# Mutations at the interface of a minibinder and a bacterial glycosyltransferase

Target glycosyltransferase: MITASIVTFHTKISDLERVFACVLRSTIICKLYVIDNGSEDSIKEFVEQYPIVEYIRNINNGYGAGHNIAIKKAIENNAVYHVVLNPDIYWSGNVITELNNYLDKNDDVGQIMPKVFYPDGRLQYLCKLVPSPMDLIFKRFLPARWTENRLYKFQLRFTGYDKIMNVPYLSGCFMFFRVSALKEVGLFDERFFMYPEDIDITRRMHAKYKTIFYPFVSIVHAHAAASKTSKKMLKIHIVNMIKYFNKWGWIFDRQRRQFNRQLLKELNYN

Starting minibinder: MDEFFEVIIEVGKDSYTEEELKLIYSLWDRYEKSEDEDDFELILELFRVMFKPFPKDGLDEFVENLKKDFKRR

Computed backbone of the complex, before any changes:
């Protein structure tokens, strides 16, 4: 039994049409939860046309909190897998089926994501080291030439993104979870309204299970994070980055050092 | 004005003294006007004052680790 969830907030119907078409093409997803943090009748009327959809009107307590509503329902219904989806993604081919088959053959994998492209065909570098405060905060104040090589390494660009990788930070536009692993490591931490809830859950998962980048299927993800579009969103992101480092450590983060050292060794980075 | 700088100050506003705020804005002005983009000590001094309220595990140790990261680059 595979369930999926989409969190909407004033989302375009055309985006939902595209991702729904992709989800419905996979016959193995039996339930799609739509968590509407915008509480819009137009979203409700559209999504309820689809038999597998359950629409849930919700007060916006963040992206992770929205998906947790669906994940809790997936647990109650004894789902084996749950797929967290952004509303602005789409794909062709058998992405869900192929990722499901990989999870079925590899019971030590708790989370998996495909290769991700922009609409124009450029690769999105969504596989990353566990970030330090340098990576999320301080690089904004540094000359580009100081951070260019660090960014190349941080985003694992040297790998070419053409092989399966076990990566402690997988960005959250498409997150395919083993539900039993989620029960063990915990759901999204709801202190994070938006960003970096994906880092937080992925590094918890990585401590117990493999967290896999699977390059042999791909999706398209159209939009960047909202932090570039408003001062309010930028404040939310900065507050959440501070919460993240207060949780995990600004300086003394042994797990970050161990995960990053091990990953770079496994990927033969000098 | 750099929005990221402004938001950091806003988030920490209740934790800064008037003297710390004056110093932060003075260092920021020097940073913006500096033609030496490699003035690492100015950048570290700015970070020390601006981020003072946030790290729970120690400001001085935080700055020392930033120095080590830069030297290894």
């Amino acid at each position: 039994m595979i369930t999926a969830s989409i969190v909407t907030f004033h989302t375009k119907i055309s985006d939902l049409e595209r991702v729904f078409a992709c989800v419905l093409r996979s016959t193995i997803i039996c339930k799609l939860y739509v968590i509407d943090n915008g509480s819009e009748d137009s979203i409700k009327e559209f999504v309820e046309q689809y038999p597998i959809v359950e629409y849930i009107r919700n007060i916006n307590n963040g992206y992770g909190a929205g998906h947790n509503i669906a994940i809790k329902k997936a647990i109650e219904n004894n789902a084996v897998y749950h797929v967290v989806l952004n509303p602005d993604i789409y794909w062709s081919g058998n992405v869900i089926t192929e990722l499901n088959n990989y999870l079925d053959k590899n019971d030590d994998v708790g989370q998996i994501m495909p290769k991700v492209f922009y609409p124009d065909g450029r690769l999105q570098y969504l596989c990353k080291l566990v970030p330090s405060p340098m990576d999320l905060i301080f690089k904004r104040f540094l000359p580009a030439r100081w951070t260019e090589n660090r960014l190349y390494k941080f985003q694992l660009r040297f790998t070419g993104y053409d092989k399966i990788m076990n990566v402690p930070y997988l960005s959250g536009c498409f997150m395919f979870f083993r539900v039993s692993a989620l029960k063990e490591v915990g759901l999204f931490d709801e202190r994070f309204f938006m960003y970096p809830e994906d880092i937080d859950i992925t590094r918890r998962m990585h401590a117990k299970y493999k967290t896999i980048f699977y390059p042999f299927v791909s999706i398209v993800h159209a939009h960047a994070a909202a932090s570039k579009t408003s001062k309010k969103m930028l404040k939310i992101h900065i507050v959440n980055m501070i919460k993240y480092f207060n949780k995990w450590g600004w300086i003394f983060d042994r797990q970050r050092r161990q995960f990053n050292r091990q990953l770079l060794k496994e990927l033969n980075y000098n | 004005m750099d929005e990221f700088f402004e938001v950091i100050i806003e988030v920490g506003k209740d934790s800064y003294t008037e003297e710390e705020l004056k110093l932060i804005y003075s260092l920021w002005d020097r940073y913006e006007k500096s033609e030496d983009e490699d003035d690492f000590e100015l950048i570290l001094e700015l970070f020390r004052v601006m981020f003072k309220p946030f790290p729970k595990d120690g400001l001085d140790e935080f700055v020392e680790n930033l120095k080590k990261d830069f030297k290894r680059r």

The site comprised two largely hydrophobic stretches of the target, M134 to W146 and K231 to F252, with basic side chains at R140, R145, K231 and K235. Residues numbered up to 73 belong to the binder, and all higher numbers to the target. All structures and binding effects here were computed, not measured. Each trial was compared with the baseline, the best design up to that point.

## Helix 1, the loop and the hydrophobic face

Trial 1 introduced I8M in helix 1 and P55V in the loop after helix 3. The starting design had no reliable placement, so neither original residue had assignable contacts. Once both mutations were introduced, the predicted interaction strengthened greatly, and the variant became the baseline. M8 lay against F141 and I238, and V55 against W250 and I251. Both put hydrophobic side chains on hydrophobic surface, though their contributions could not be separated.

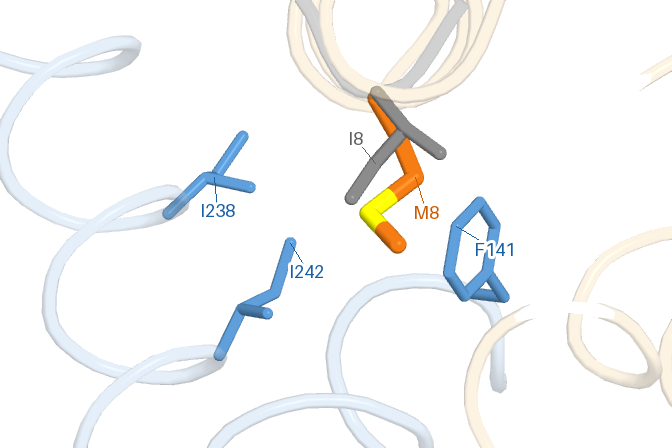
I8M beside target F141, I238 and I242, with the old side chain gray, the new one orange and target residues blue. Dashes in these pictures mark polar contacts in a single prediction; the discussion ignores those that don't recur across predictions.

Trial 2 combined I43W in helix 3 with F70Y in helix 4. I43 had touched F141 and L142, and F70 had touched L142 and W146. When these entered the baseline, modelled binding was greatly weakened. W43 met F138 and F141, Y70 kept only W146, and several helix 1 contacts changed. Both positions lost L142, suggesting that the larger side chains disturbed a close fit.

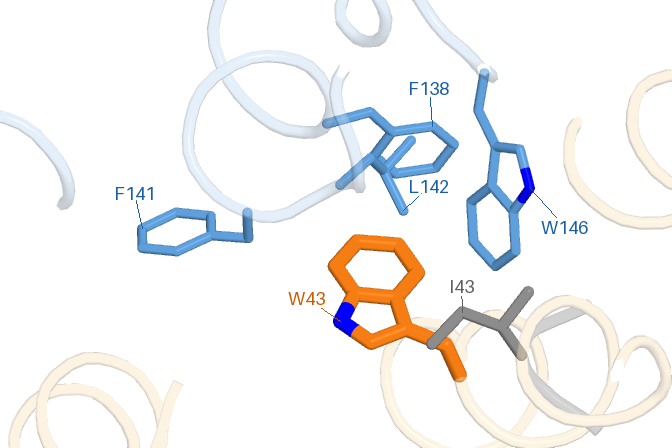
I43W with target F138, F141, L142 and W146.

Trial 3 paired V7H with D57P. V7 had sat among K231, L234, K235 and I238, and D57 in the loop had contacted F252. This variant was predicted to bind much worse and could not be placed with confidence. Histidine may have been too large or polar for its niche, or proline may have distorted the loop.

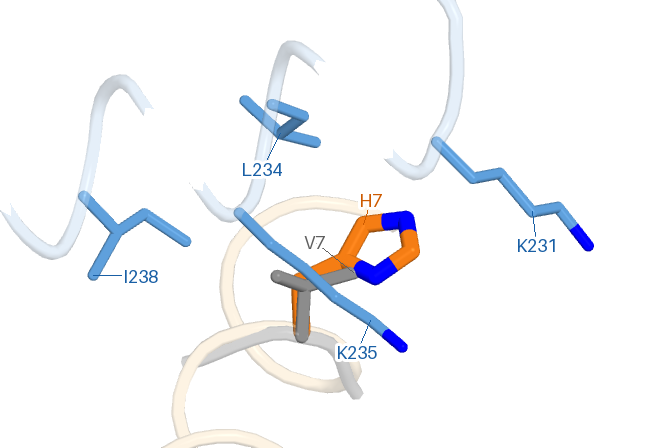
V7H with target K231, L234, K235 and I238.

Trial 4 made V11N and F62M. V11 in helix 1 had rested on I238 and V239, and F62 in helix 4 on F138 and I251. Carrying these mutations, the binder was expected to be far weaker than the baseline. No dependable pose emerged. A polar amide facing two aliphatic residues was a plausible cause, although F62M may have contributed.

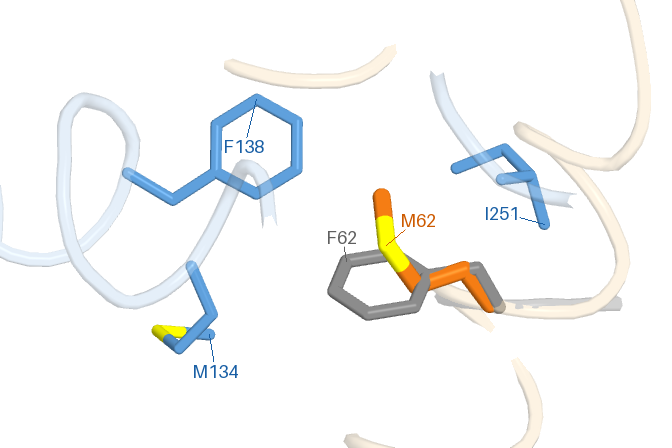
F62M near target M134, F138 and I251, with the variant laid onto the earlier design's pose.

## Helix 3 and the margins of the site

Trial 5 introduced E37D and F40W in helix 3, where E37 had formed a salt bridge with R145 and F40 had contacted W146. For this pair, the model expected binding to fall. D37 and W40 retained those partners, while M8 lost F141. The local contacts did not explain the decline.

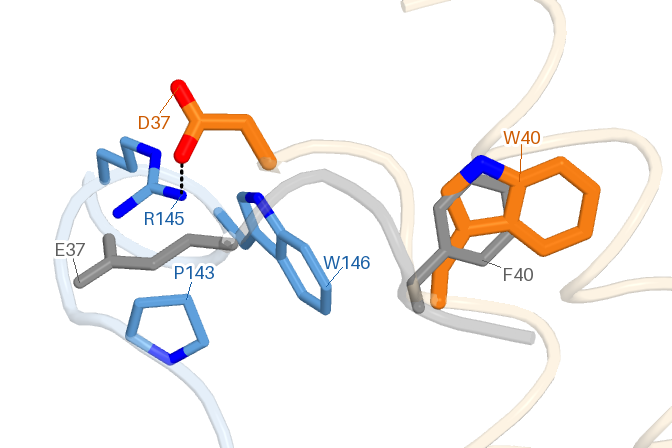
E37D and F40W with target P143, R145 and W146.

Trial 6 combined E37R, at the partner of R145, with I43F, at the contact with F141 and L142. The variant was predicted to be a much worse binder than the baseline. R37 had no stable partner, as might be expected near another arginine. F43, like W43, exchanged L142 for F138, and neighbouring F47 lost F141 and L142. An aromatic ring at position 43 may therefore have crowded the interface.

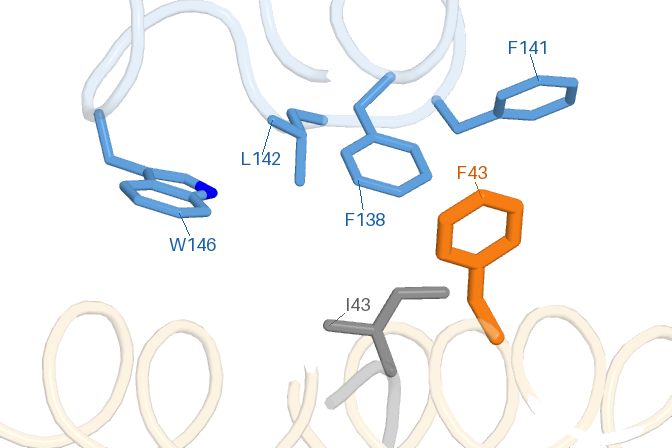
I43F with target F138, F141, L142 and W146.

Trial 7 made F5A and E10Q in helix 1. F5 had touched F141, and E10 had formed a salt bridge with K235. Once these were introduced, the computed interaction weakened sharply, and the binding position became uncertain. Removing an aromatic ring, neutralizing the acid, or both could have loosened this helix.

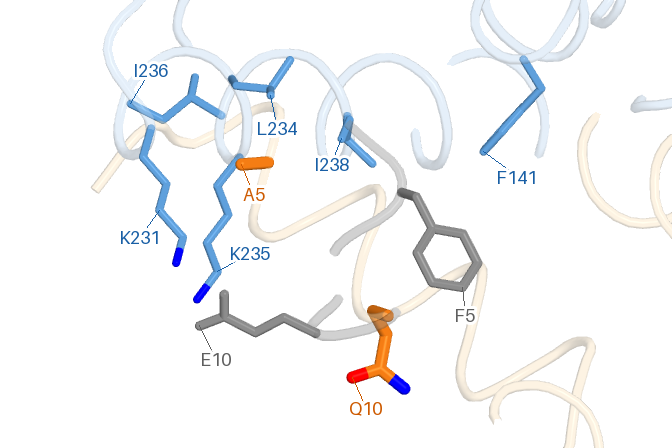
F5A and E10Q near target F141, K235 and I238, with the variant laid onto the earlier design's pose.

Trial 8 paired F47W with F62V. F47 in helix 3 had contacted F138, F141 and L142, and F62 had contacted F138 and I251. With both in place, predicted binding was essentially unchanged, and the baseline was retained. W47 kept all its partners, and V62 met W250 and I251. Elsewhere, L66 reached P133 and F138 and D69 paired with R150, while F5, M8 and W28 lost F141. These gains and losses may have cancelled.

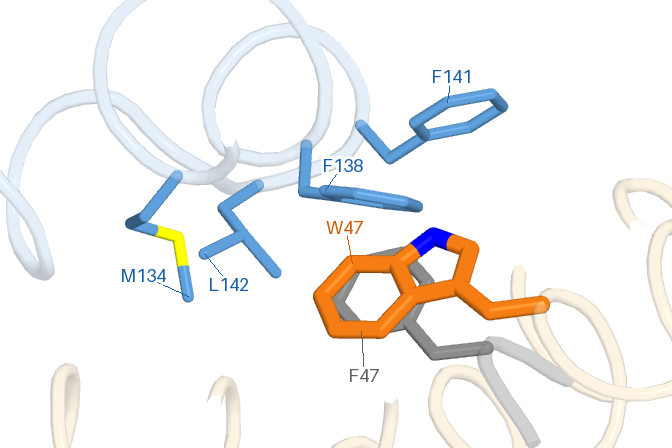
F47W with target M134, F138, F141 and L142.

Trial 9 introduced D38E and E41D in helix 3. D38 had formed a salt bridge with R145, whereas E41 had no persistent target contact. The variant was modelled as binding about equally well and was not adopted. Neither new residue held a partner, and D57 lost F252, suggesting that this contact and the D38 bridge were dispensable.

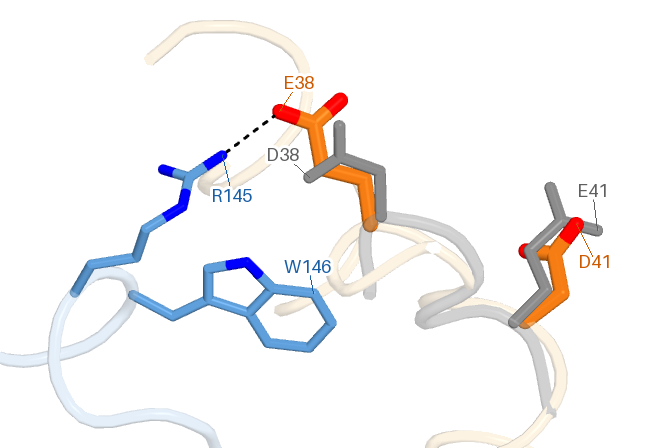
D38E and E41D near target R145 and W146.

## Helices 1 and 4 and the loop

Trial 10 combined M8F and F62Y. M8 had touched F141 and I238, and F62 had touched F138 and I251. Carrying both, the binder was predicted to be stronger, and it became the baseline. F8 contacted only I238, Y62 kept the same partners, and F70 lost W146. The contacts did not account for the gain, although either ring may have filled its space better.

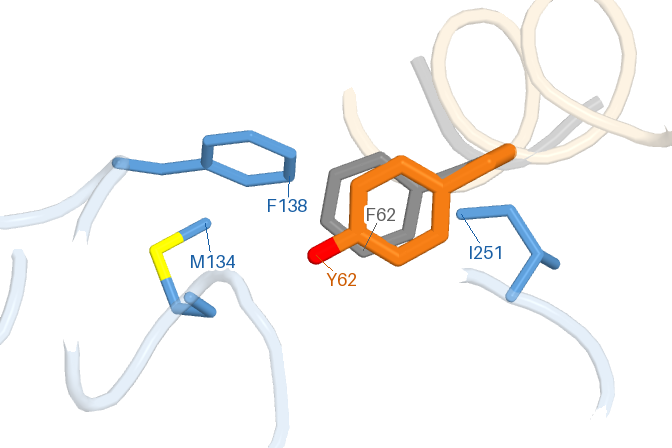
F62Y with target M134, F138 and I251.

Trial 11 made V11A and V55R. V11 had lain against K235, I238 and V239, and V55 against W250 and I251. For these mutations, the model expected binding to fall steeply, and it gave no trustworthy pose. Alanine offered less hydrophobic surface and arginine brought charge to a nonpolar patch, so either could have been responsible.

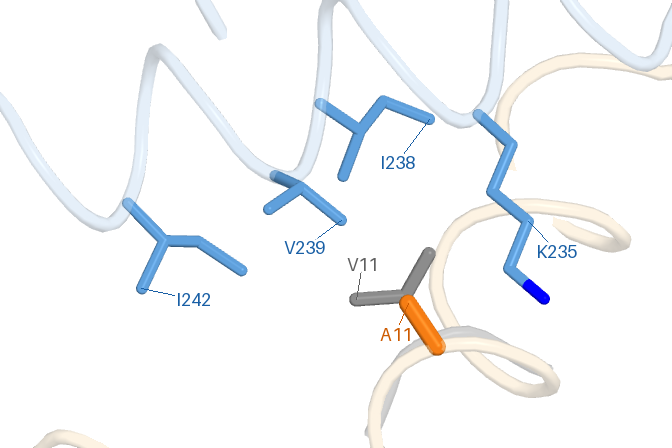
V11A with target K235, I238, V239 and I242.

Trial 12 paired F40S with G58M. F40 had contacted W146, and G58 in the loop had only grazed I251 and F252. The variant was computed to be a far poorer binder than the baseline. S40 made no lasting contact. M58 reached W250 and I251, but V55 lost both, and F54 lost its backbone hydrogen bond to W250. Methionine may have displaced the loop, and new D38 contacts with R145 and W146 apparently did not compensate for the losses.

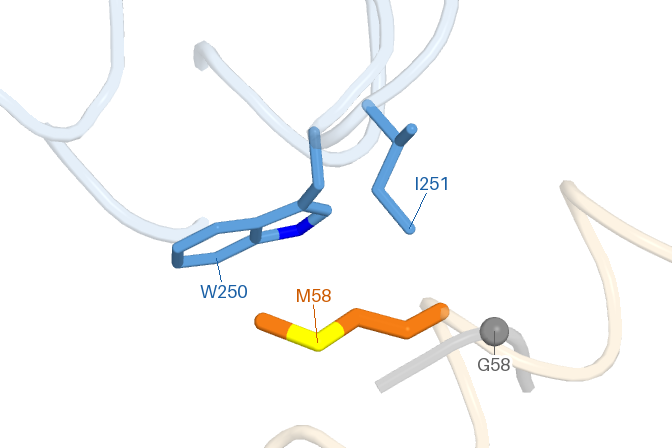
G58M beside target W250 and I251, with the old binder laid onto the new pose.

Trial 13 introduced V7Y and G58L. V7 had touched L234, K235 and I238, while G58 lay at the fringe of I251 and F252. Once both were introduced, the predicted interaction weakened greatly, leaving no reliable placement. Together with V7H and G58M, this suggested little room at either position, though none of these mutations was tested alone.

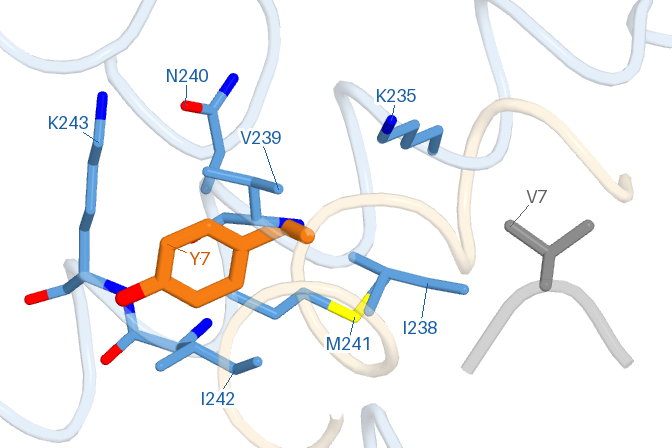
V7Y near target K235, I238, V239 and I242, with the variant laid onto the earlier design's pose.

## The surface around target F141

Trial 14 combined D39G and M50L in helix 3. D39 had only brushed W146, and M50 had contacted F141. When these entered the baseline, modelled binding improved, and both were carried forward. G39 remained marginal, L50 kept F141, and Y31 in helix 2 gained W146. Removing the aspartate may have let Y31 approach, or the less flexible leucine may have fitted better.

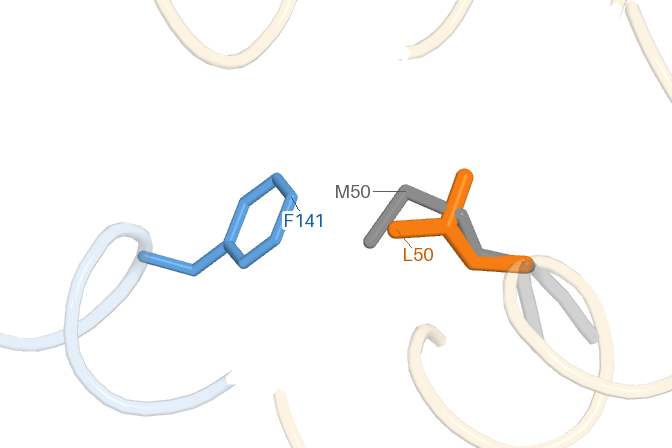
M50L beside target F141.

Trial 15 made F4L and F51L. F4 in helix 1 had touched R140, F141, L234 and I238, and F51 in helix 3 had touched I137, F138 and F141. This variant was predicted to bind much worse. L4 kept its partners, but L51 met only F138 and W250, while L50 lost F141 and Y62 lost F138. Leucine probably filled less of the space that the rings had occupied.

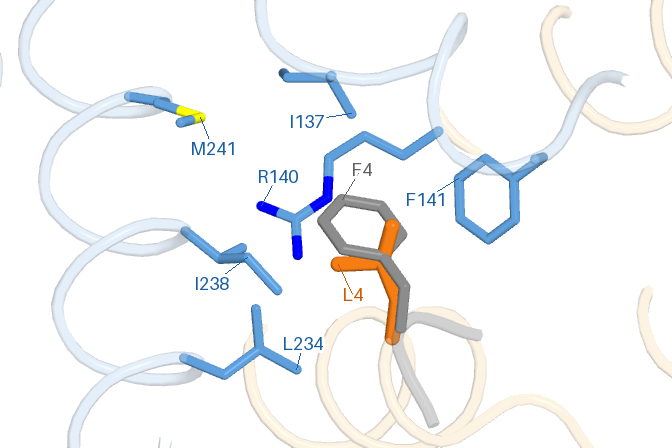
F4L with target R140, F141, L234 and I238.

Trial 16 paired F47R with L50S. F47 had contacted F138, F141 and L142, and L50 had contacted F141. Carrying these mutations, the binder was expected to be far weaker than the baseline. R47 retained only F138, and S50 had no consistent partner. The charged and polar replacements probably covered this hydrophobic surface poorly.

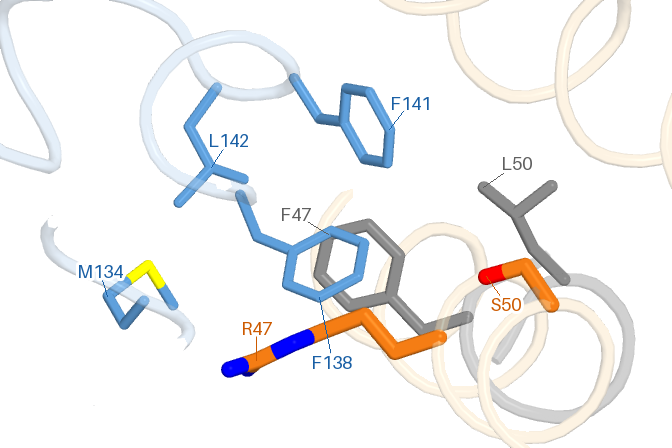
F47R and L50S with target M134, F138, F141 and L142.

## The resulting interface

The best design came from trial 14 and differed from the start by I8F, D39G, M50L, P55V and F62Y. It had a confidently modelled interface and far better predicted binding.

Final minibinder: MDEFFEVFIEVGKDSYTEEELKLIYSLWDRYEKSEDEDGFELILELFRVLFKPFVKDGLDEYVENLKKDFKRR

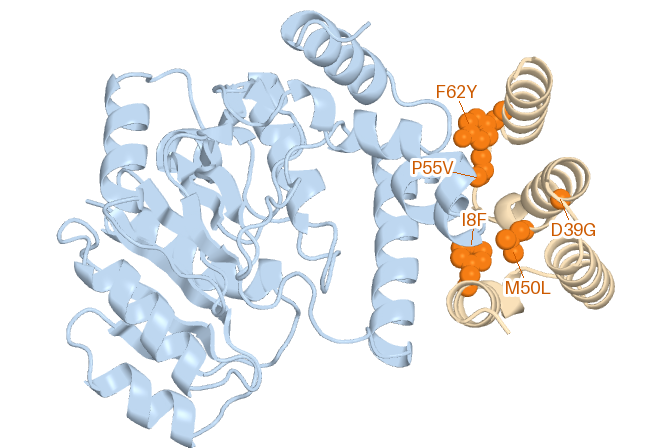
The final complex, with the target pale blue, the binder pale orange and side chains that differ from the start as orange spheres.

The predictions favored broad hydrophobic coverage of target F141 and its neighbours, with aromatic residues at binder positions 4, 5, 8, 47 and 51 and aliphatic ones at 43 and 50. Compact valines at 7 and 11 suited the target helix around I238. F54, V55 and Y62 covered the W250 and I251 region, where F54 also made a backbone hydrogen bond. At the margins, Y31 and F40 met W146, while E10 and D36 paired with K235 and R145.

Because mutations came in pairs, individual preferences remained inferences. The predictions argued against rings at 7 or 43, bulk at 58, smaller side chains at the aromatic contacts around F141, polar or charged residues at 11, 47, 50 or 55, and positive charge facing R145.